# Nanobody design against an avian B30.2/SPRY domain

The target was a B30.2/SPRY domain-containing protein from birds (Neognathae), and the binder was a 117-residue nanobody.

Target sequence: LSTEQYFSNVMLDPETAHPRLILSEDRKSVRWTDAEQDLPPTTPQRFDASSCVLGYQGFTLGSHYWEVEVARGRTWALGVARRSVPRKGWIPFQPEKGIWAMGRCRSRYRAFTSPVTTLPAPGETGRVRVALDYGEGQVAFYLAEREPPVFTFQKASFGGESVFPFFWVGREGTELCLRGGPPQPLCPPPIPTAAPSSSCPSPDTPRSPLLGPAAADAPLSPAPAQGAEGH

Starting nanobody: QVQLAESGGGLVQPGGSLRLSCSASGGSEPIYVMGWYRQAPGKQRELVASIFTLLKVVTNYADSVKGRFTISRDNVEKRVYLEMNNLKPEDTAVYYCNANVRGEQYWGQGTQVTVSS

Computed backbone of the complex, before any changes:
């Protein structure tokens, strides 16, 4: 028998948002800004290097889902994170660090397993559904209108912690918008992204050997996985 | 640190109505997310309704109670209410008040609701 799933009206928590993330007034959308302006103060809960933000409400039971519209951009990640996820410095997107996510960097879709799993490219994706089953330890992702899910984390262990909606946006102008309940306007119409700029870290991105990972790598992309142009 | 106390449960006939109340006290942080969960014998505790008051008031309901239950909150008195109308036998459960402070969960002791002829 299927477990009943509850639509969750996720709202972003500005107290967790990286200082250069701009949240909409209704806390339903997030984007990166390079604009010069006063940045919010650092707090214990705020991501200070990785361009992440969490939903306000955490879950400890039940089955929940929410939907995210990719209004613009090709560099993003979304999923869930445990309360104990690191907030300071560059954070690796790995289940062992309390993150269960999938994302996109330019043309590549990946689930952030250990090691990273490459996913089939479905073409342009306008909407992603995240489905959490806390009791069964499952986090599933549905792209566009596809069924079955494009990926499911099985047997996730949340350690009895609250698990939060998790979002990361690239610096190229990616914008993510949470869908509300009954029909409502989607995010603002897409604005053309600059021609294929990428904010993902790259194995061939120049770096000073004296810089630490967080300092050398503006946290544009979660993992060093993009060394996988592969050959 | 946050303490929650529920009231208003009881025995009611199918089709009847009840109003649950929950008061919050203690704690040093504002409480922006409160709600009601329920647990029937032999079942997992499940969300019934939640109310989010950080900016705009936003409510959320389990599909099984939409249109019948209404959650509301009085921030001055730090109370949350659950108005339950058109009650059905399957609504029988212990109802728990919940407060969610950045993922930290606080629970009341529960109040029994029984819908039976």
């Amino acid at each position: 028998l299927s477990t009943e799933q509850y639509f969750s009206n996720v709202m972003l928590d500005p107290e967790t948002a990286h200082p250069r993330l701009i949240l909409s007034e209704d806390r339903k959308s997030v984007r990166w800004t390079d604009a010069e302006q006063d940045l919010p103060p650092t707090t214990p809960q705020r991501f200070d290097a990785s361009s992440c933000v969490l939903g306000y409400q955490g879950f400890t039971l039940g089955s929940h889902y929410w939907e995210v519209e990719v209004a613009r951009g090709r560099t993003w990640a979304l999923g869930v994170a445990r309360r104990s996820v690191p907030r300071k410095g560059w954070i690796p997107f790995q289940p062992e660090k309390g993150i269960w996510a999938m994302g996109r960097c330019r043309s590549r879709y990946r689930a952030f397993t250990s090691p990273v799993t490459t996913l089939p490219a479905p073409g342009e994706t306008g909407r992603v559904r995240v489905a959490l089953d806390y009791g069964e330890g499952q986090v599933a992702f549905y792209l566009a209108e596809r069924e079955p899910p494009v990926f499911t984390f099985q047997k996730a262990s949340f350690g009895g912690e609250s698990v939060f909606p998790f979002f990361w946006v690239g610096r190229e102008g990616t914008e993510l918008c949470l869908r509300g309940g009954p029909p409502q306007p989607l995010c603002p119409p897409p604005i053309p992204t600059a021609a294929p700029s990428s904010s993902c870290p790259s194995p061939d991105t120049p770096r000073s050997p004296l810089l630490g990972p967080a300092a050398a790598d503006a946290p544009l992309s979660p993992a060093p996985a993009q060394g996988a142009e592969g050959h | 640190q946050v303490q929650l106390a529920e009231s208003g449960g009881g025995l009611v006939q199918p089709g009847g109505s009840l109003r649950l109340s929950c008061s919050a006290s203690g704690g040093s942080e504002p409480i922006y997310v409160m709600g009601w969960y329920r647990q029937a014998p032999g079942k997992q505790r499940e969300l019934v309704a939640s109310i989010f008051t950080l900016l705009k008031v936003v409510t959320n309901y389990a599909d099984s109670v939409k249109g019948r239950f209404t959650i509301s909150r009085d921030n001055v008195e730090k109370r949350v209410y659950l108005e339950m109308n058109n009650l059905k036998p399957e609504d029988t459960a212990v109802y728990y008040c919940n407060a969610n402070v950045r993922g930290e969960q606080y629970w009341g002791q529960g109040t029994q609701v029984t819908v039976s002829s």

The site consisted mostly of target loops, including Y6 to D13, E25 to R27, Y56 to L61, R83 and S162, with E15 in a helix and H64 and F164 in strands. Numbering is sequential along each chain and follows no antibody scheme. Every structure, gain, loss and tie described here was estimated by computation, not measured.

## CDR2 beside target M11 and Y56

The first variant changed F to P at position 52 and ranked lower than the starting design. The binder's F52 had rested against target M11 and Y56. Proline has much less reach and constrains the backbone, either of which may have mattered, but the variant could not be placed reliably.

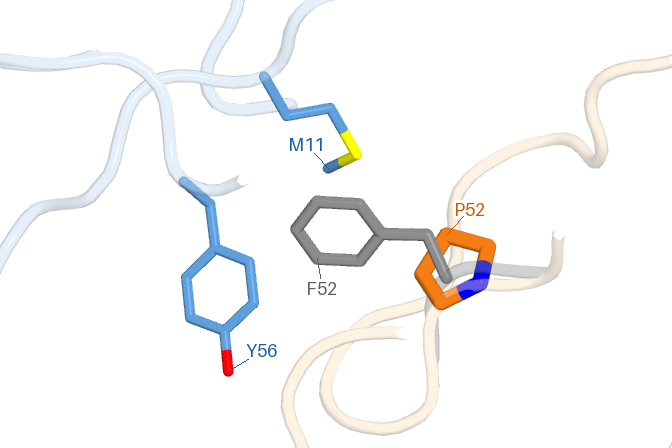
F to P at position 52, overlaid on the earlier design's pose near target M11 and Y56, with the old side chain gray, the new one orange and target residues blue. The close-ups each come from a single predicted structure, whose polar contacts are dashed; the discussion ignores those that don't recur across predictions.

F to D at position 52 also gave a poorer predicted binder, again with an uncertain pose. A short, charged side chain was probably ill suited to the largely nonpolar surface that the ring had covered. The starting design remained the current lead.

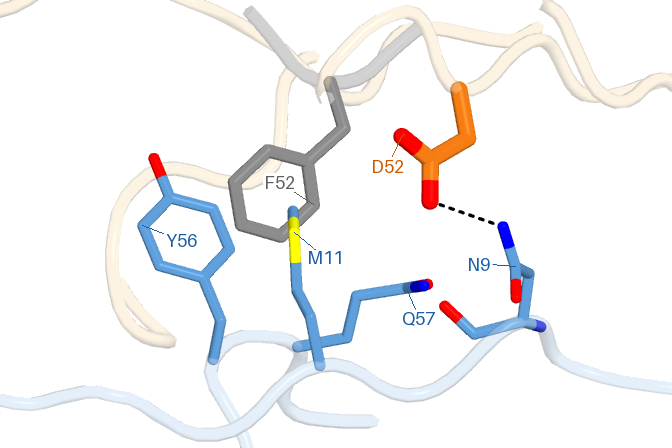
F to D at position 52, with target N9, M11, Y56 and Q57.

## The CDR3 and CDR1 loops

With N to D at position 100 and E to V at position 104, predicted affinity increased. The binder's D100 kept the asparagine's contact with target Q57 and its hydrogen bond to the G58 backbone. V104 only grazed target R83, where the glutamate had formed a salt bridge, so that bridge was apparently dispensable. Elsewhere, binder R45 met target L61, and F52 shifted from target Y56 to Q57. These contacts did not clearly explain the gain, and neither mutation was tested alone. Both were carried into the current lead.

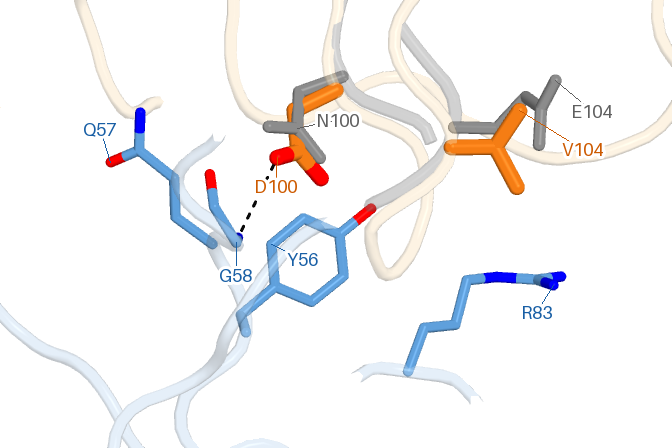
N to D at position 100 and E to V at position 104, with target Y56, Q57, G58 and R83.

G to H at position 103 was computed to be strongly unfavorable. In the current lead, the glycine's backbone hydrogen-bonded to target S162. So close an approach may leave no room for a side chain, although the variant yielded no dependable model to confirm this.

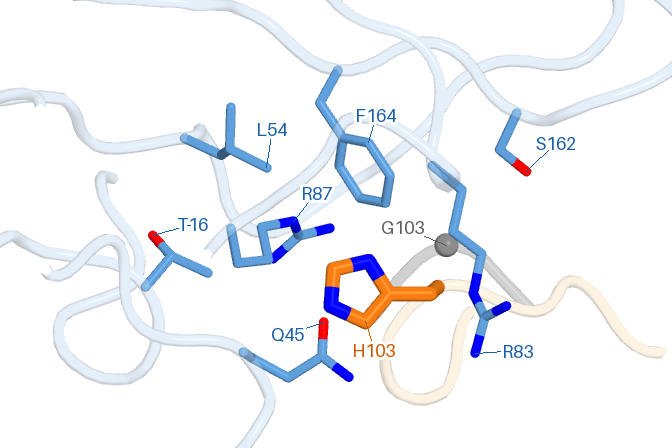
G to H at position 103, overlaid on the earlier pose, with nearby target residues including R83, S162 and F164.

A variant combining D to H at position 100 and V to D at position 104 ranked far lower. Its binding mode was unresolved. Histidine may have been too bulky for the aspartate's place against target Q57 and G58, but its effect could not be separated from that of the new acid at position 104, where valine had lightly touched target R83.

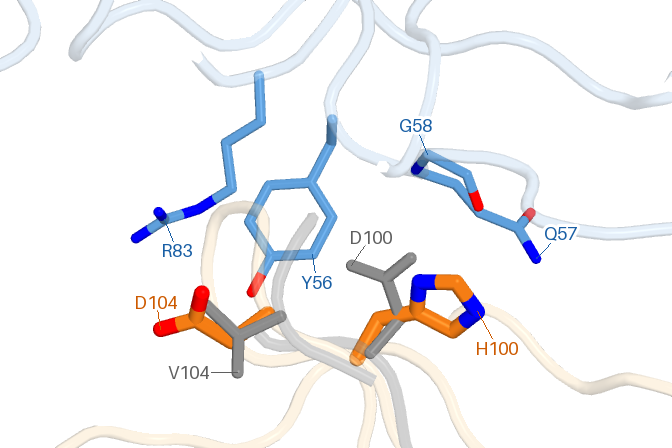
D to H at position 100 and V to D at position 104, overlaid on the earlier pose near target Y56, Q57, G58 and R83.

Predicted affinity decreased with P to V at position 30, in CDR1. The proline had only brushed target Y56, and the variant had no trustworthy pose, so contacts explained little. Proline's rigidity may have helped to shape the loop.

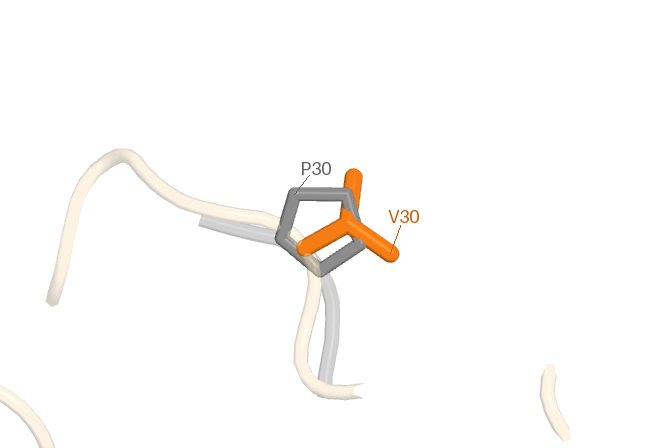
P to V at position 30, with no target residue close enough to be drawn.

## Around target Y6, N9 and Y56

S to T at position 50, together with Q to H at position 105, produced a much better predicted binder. The binder's S50 had made no lasting contact, whereas T50 hydrogen-bonded to target Y6 through both backbone and side chain. Threonine keeps the hydroxyl and adds a methyl branch that may have steadied it. H105 retained the glutamine's hydrogen bond to the target G58 backbone but lost its contact with T60. The new bonds to Y6 were a plausible source of the gain, though neither mutation was isolated. This variant became the current lead.

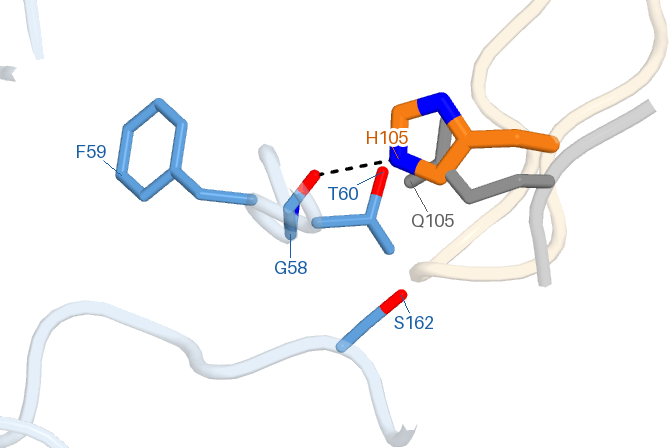
Q to H at position 105, with target G58, F59, T60 and S162.

The pairing of L to F at position 55 and R to N at position 102 ranked much lower. The binder's L55 had lain against target D26 and R27, while R102 had formed a salt bridge with target D13 and stretched along E15 and Y56. Short, neutral asparagine cannot supply that charge or reach. This was a likely cost, but the phenylalanine may have contributed, and the variant's placement was uncertain.

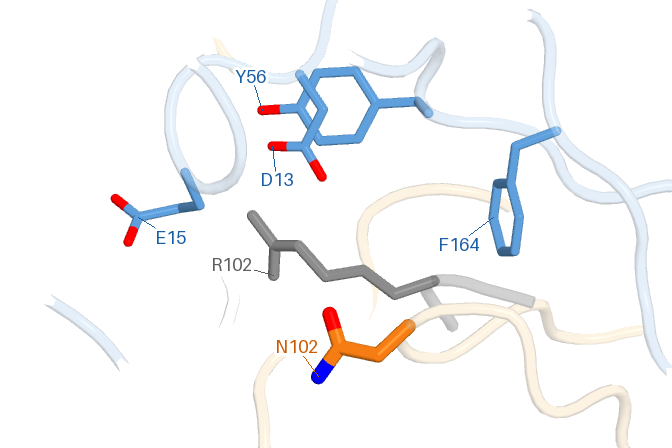
R to N at position 102, with target D13, E15, Y56 and F164.

F to H at position 52 brought a large increase in predicted affinity. The phenylalanine had contacted target M11, Y56 and Q57; the histidine instead sat against N9 and hydrogen-bonded to its backbone. Its neighbors adjusted: binder T50 settled against target Y6, L54 moved from Y56 to M11 and R27, and L55 let go of R27. Unlike proline or aspartate, histidine preserved a flat aromatic ring, and its nitrogens added hydrogen bonding that phenylalanine lacks. That combination probably suited the site. H52 joined the current lead.

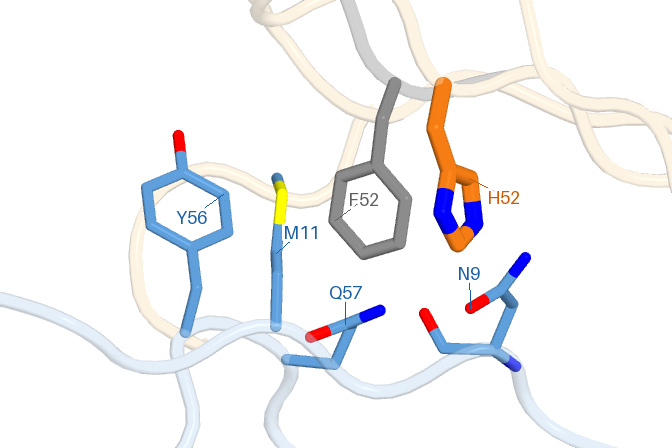
F to H at position 52, with target N9, M11, Y56 and Q57.

Changing V to W at position 33 and L to F at position 54 was computed to be highly unfavorable. The binder's W33 kept valine's contacts with target Y56 and Q57 and extended to N9, while F54 stayed on M11 and R27. However, H52 lost its hydrogen bond and contact with N9, and binder A62 left target Y6. The larger rings, perhaps mainly the tryptophan, seemed to crowd out the histidine.

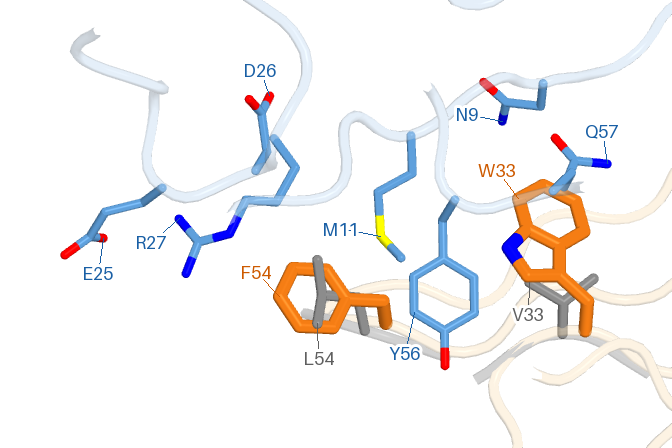
V to W at position 33 and L to F at position 54, with target residues including N9, M11, R27, Y56 and Q57.

The variant with Y to F at position 32 and V to L at position 101 was a poorer predicted binder. The binder's Y32 had leaned on target Y56 and V101 had just reached it, but neither replacement held a persistent contact. Even these conservative mutations seemed to loosen the fit around Y56, though which mattered more was unknown.

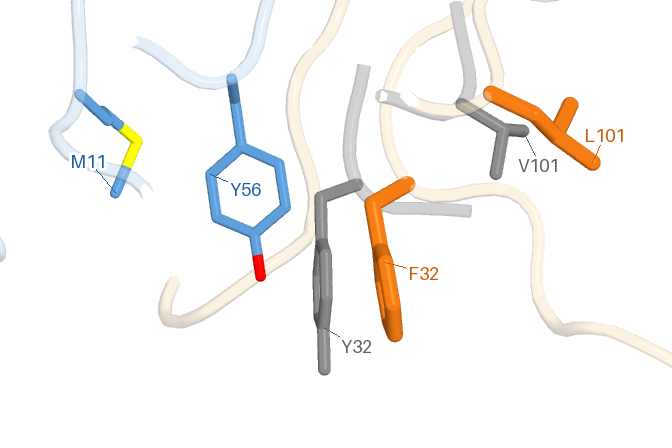
Y to F at position 32 and V to L at position 101, with target M11 and Y56.

## CDR2 and CDR3 across the site

V to N at position 58 left predicted affinity essentially unchanged. Valine had rested on target N9, whereas asparagine only skimmed N9, G181 and P182. Binder H52 lost its close contact with N9 but kept the hydrogen bond, which may explain the tolerance. The current lead retained V58.

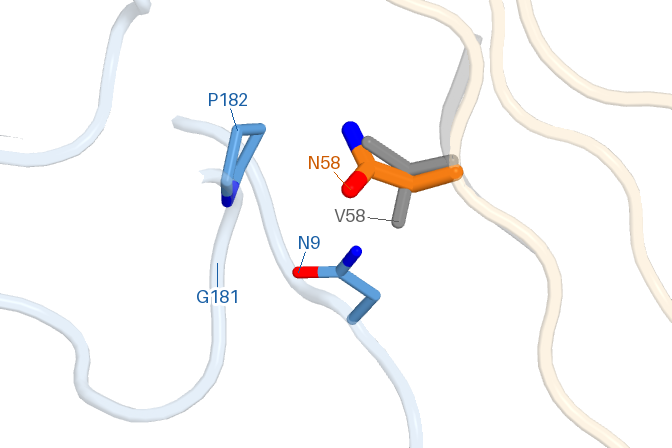
V to N at position 58, with target N9, G181 and P182.

L to F at position 55, this time with V to P at position 104, ranked far below the current lead. The binder's F55 lay on target M11, away from leucine's partners E25 and D26, and P104 pressed more closely on R83 than valine had. Meanwhile, T50 lost its backbone hydrogen bond and close fit to target Y6, and H52 lost its bond to N9. Disturbance of these CDR2 contacts probably outweighed anything gained at R83.

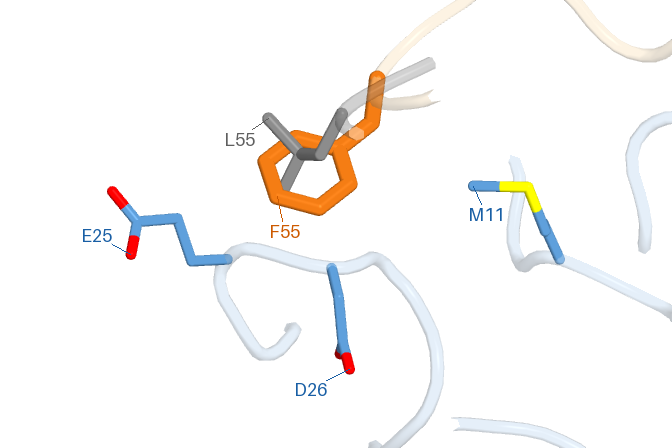
L to F at position 55, with target M11, E25 and D26.

Predicted affinity decreased sharply with G to T at position 103, and no reliable pose emerged. The glycine's backbone had hydrogen-bonded to target R83 and S162. Together with the histidine result, this suggested that the position needed glycine's small size or backbone freedom.

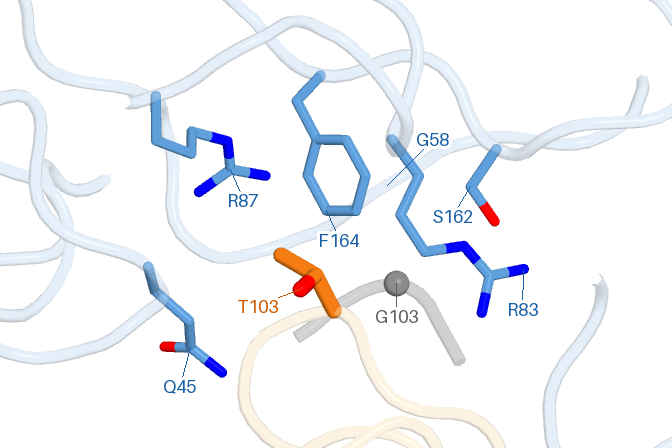
G to T at position 103, with nearby target residues including G58, R83, S162 and F164.

Mutating V to L at position 33 and V to I at position 104 gave a much poorer predicted binder. The binder's L33 still met target Y56 and Q57, and I104 made fuller contact with R83. Elsewhere, binder L55 shifted from target E25 toward M11, L54 lost R27, and N60 lost F7. The added bulk may have nudged the nanobody out of position, although neither mutation could be singled out.

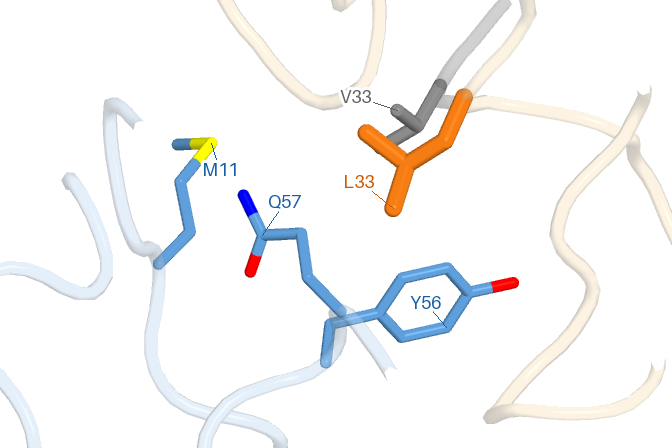
V to L at position 33, with target M11, Y56 and Q57.

H to G at position 52 was computed to be very unfavorable. Glycine made no stable target contact, giving up the histidine's fit against N9 and its hydrogen bond there. Binder T50 also lost its backbone bond and close contact with target Y6, while L55 moved from E25 to R27. The ring thus appeared to support its neighbors as well as contacting the target itself.

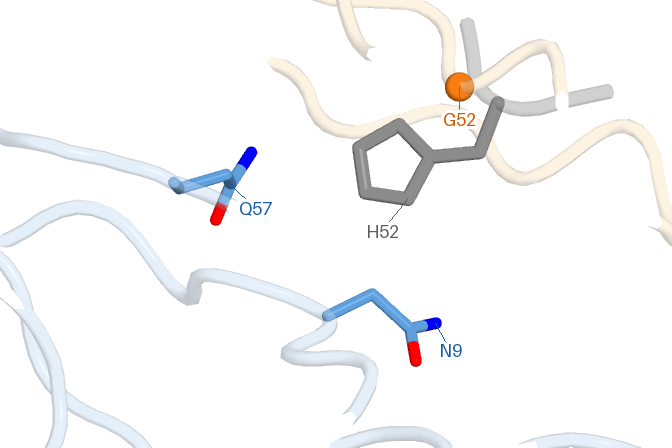
H to G at position 52, with target N9 and Q57.

## What the target favors

The best design overall carried S to T at position 50, F to H at 52, N to D at 100, E to V at 104 and Q to H at 105. It ranked far higher than the starting design, and its interface was modelled with confidence.

Final nanobody: QVQLAESGGGLVQPGGSLRLSCSASGGSEPIYVMGWYRQAPGKQRELVATIHTLLKVVTNYADSVKGRFTISRDNVEKRVYLEMNNLKPEDTAVYYCNADVRGVHYWGQGTQVTVSS

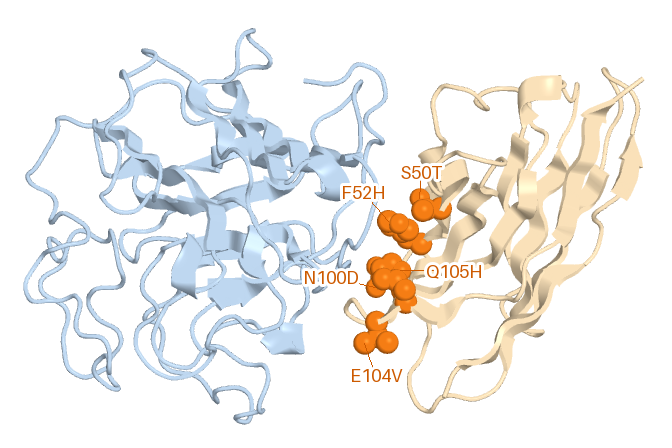
The whole final complex, with the target pale blue, the binder pale orange and side chains that differ from the start as orange spheres.

In CDR2, the predictions favored a polar aromatic ring at position 52, hydrogen-bonded to the backbone of target N9, and threonine at 50 bonded to target Y6. Leucines at 54 and 55 covered target M11 and E25 to R27, while position 58 tolerated either valine or asparagine. In CDR1, binder Y32 and a compact V33 fitted against target Y56. Framework residues L47, N60 and A62 surrounded target Y6, and Y37 and W107 met target L61.

In CDR3, the favored arrangement had glycine at 103 against target R83 and S162, a long positive side chain at 102 paired with target D13, and hydrogen-bonding residues at 100 and 105 facing the target G58 backbone. A salt bridge from position 104 was not required.

The predictions argued against proline, aspartate or glycine at 52, adding a side chain at 103, and replacing P30 with valine. Larger residues at 33, 54 and 55 also warranted caution, although they were tested only in paired mutations. Extra contact was no benefit in the variants where it came with a disturbed fit between CDR2 and the target.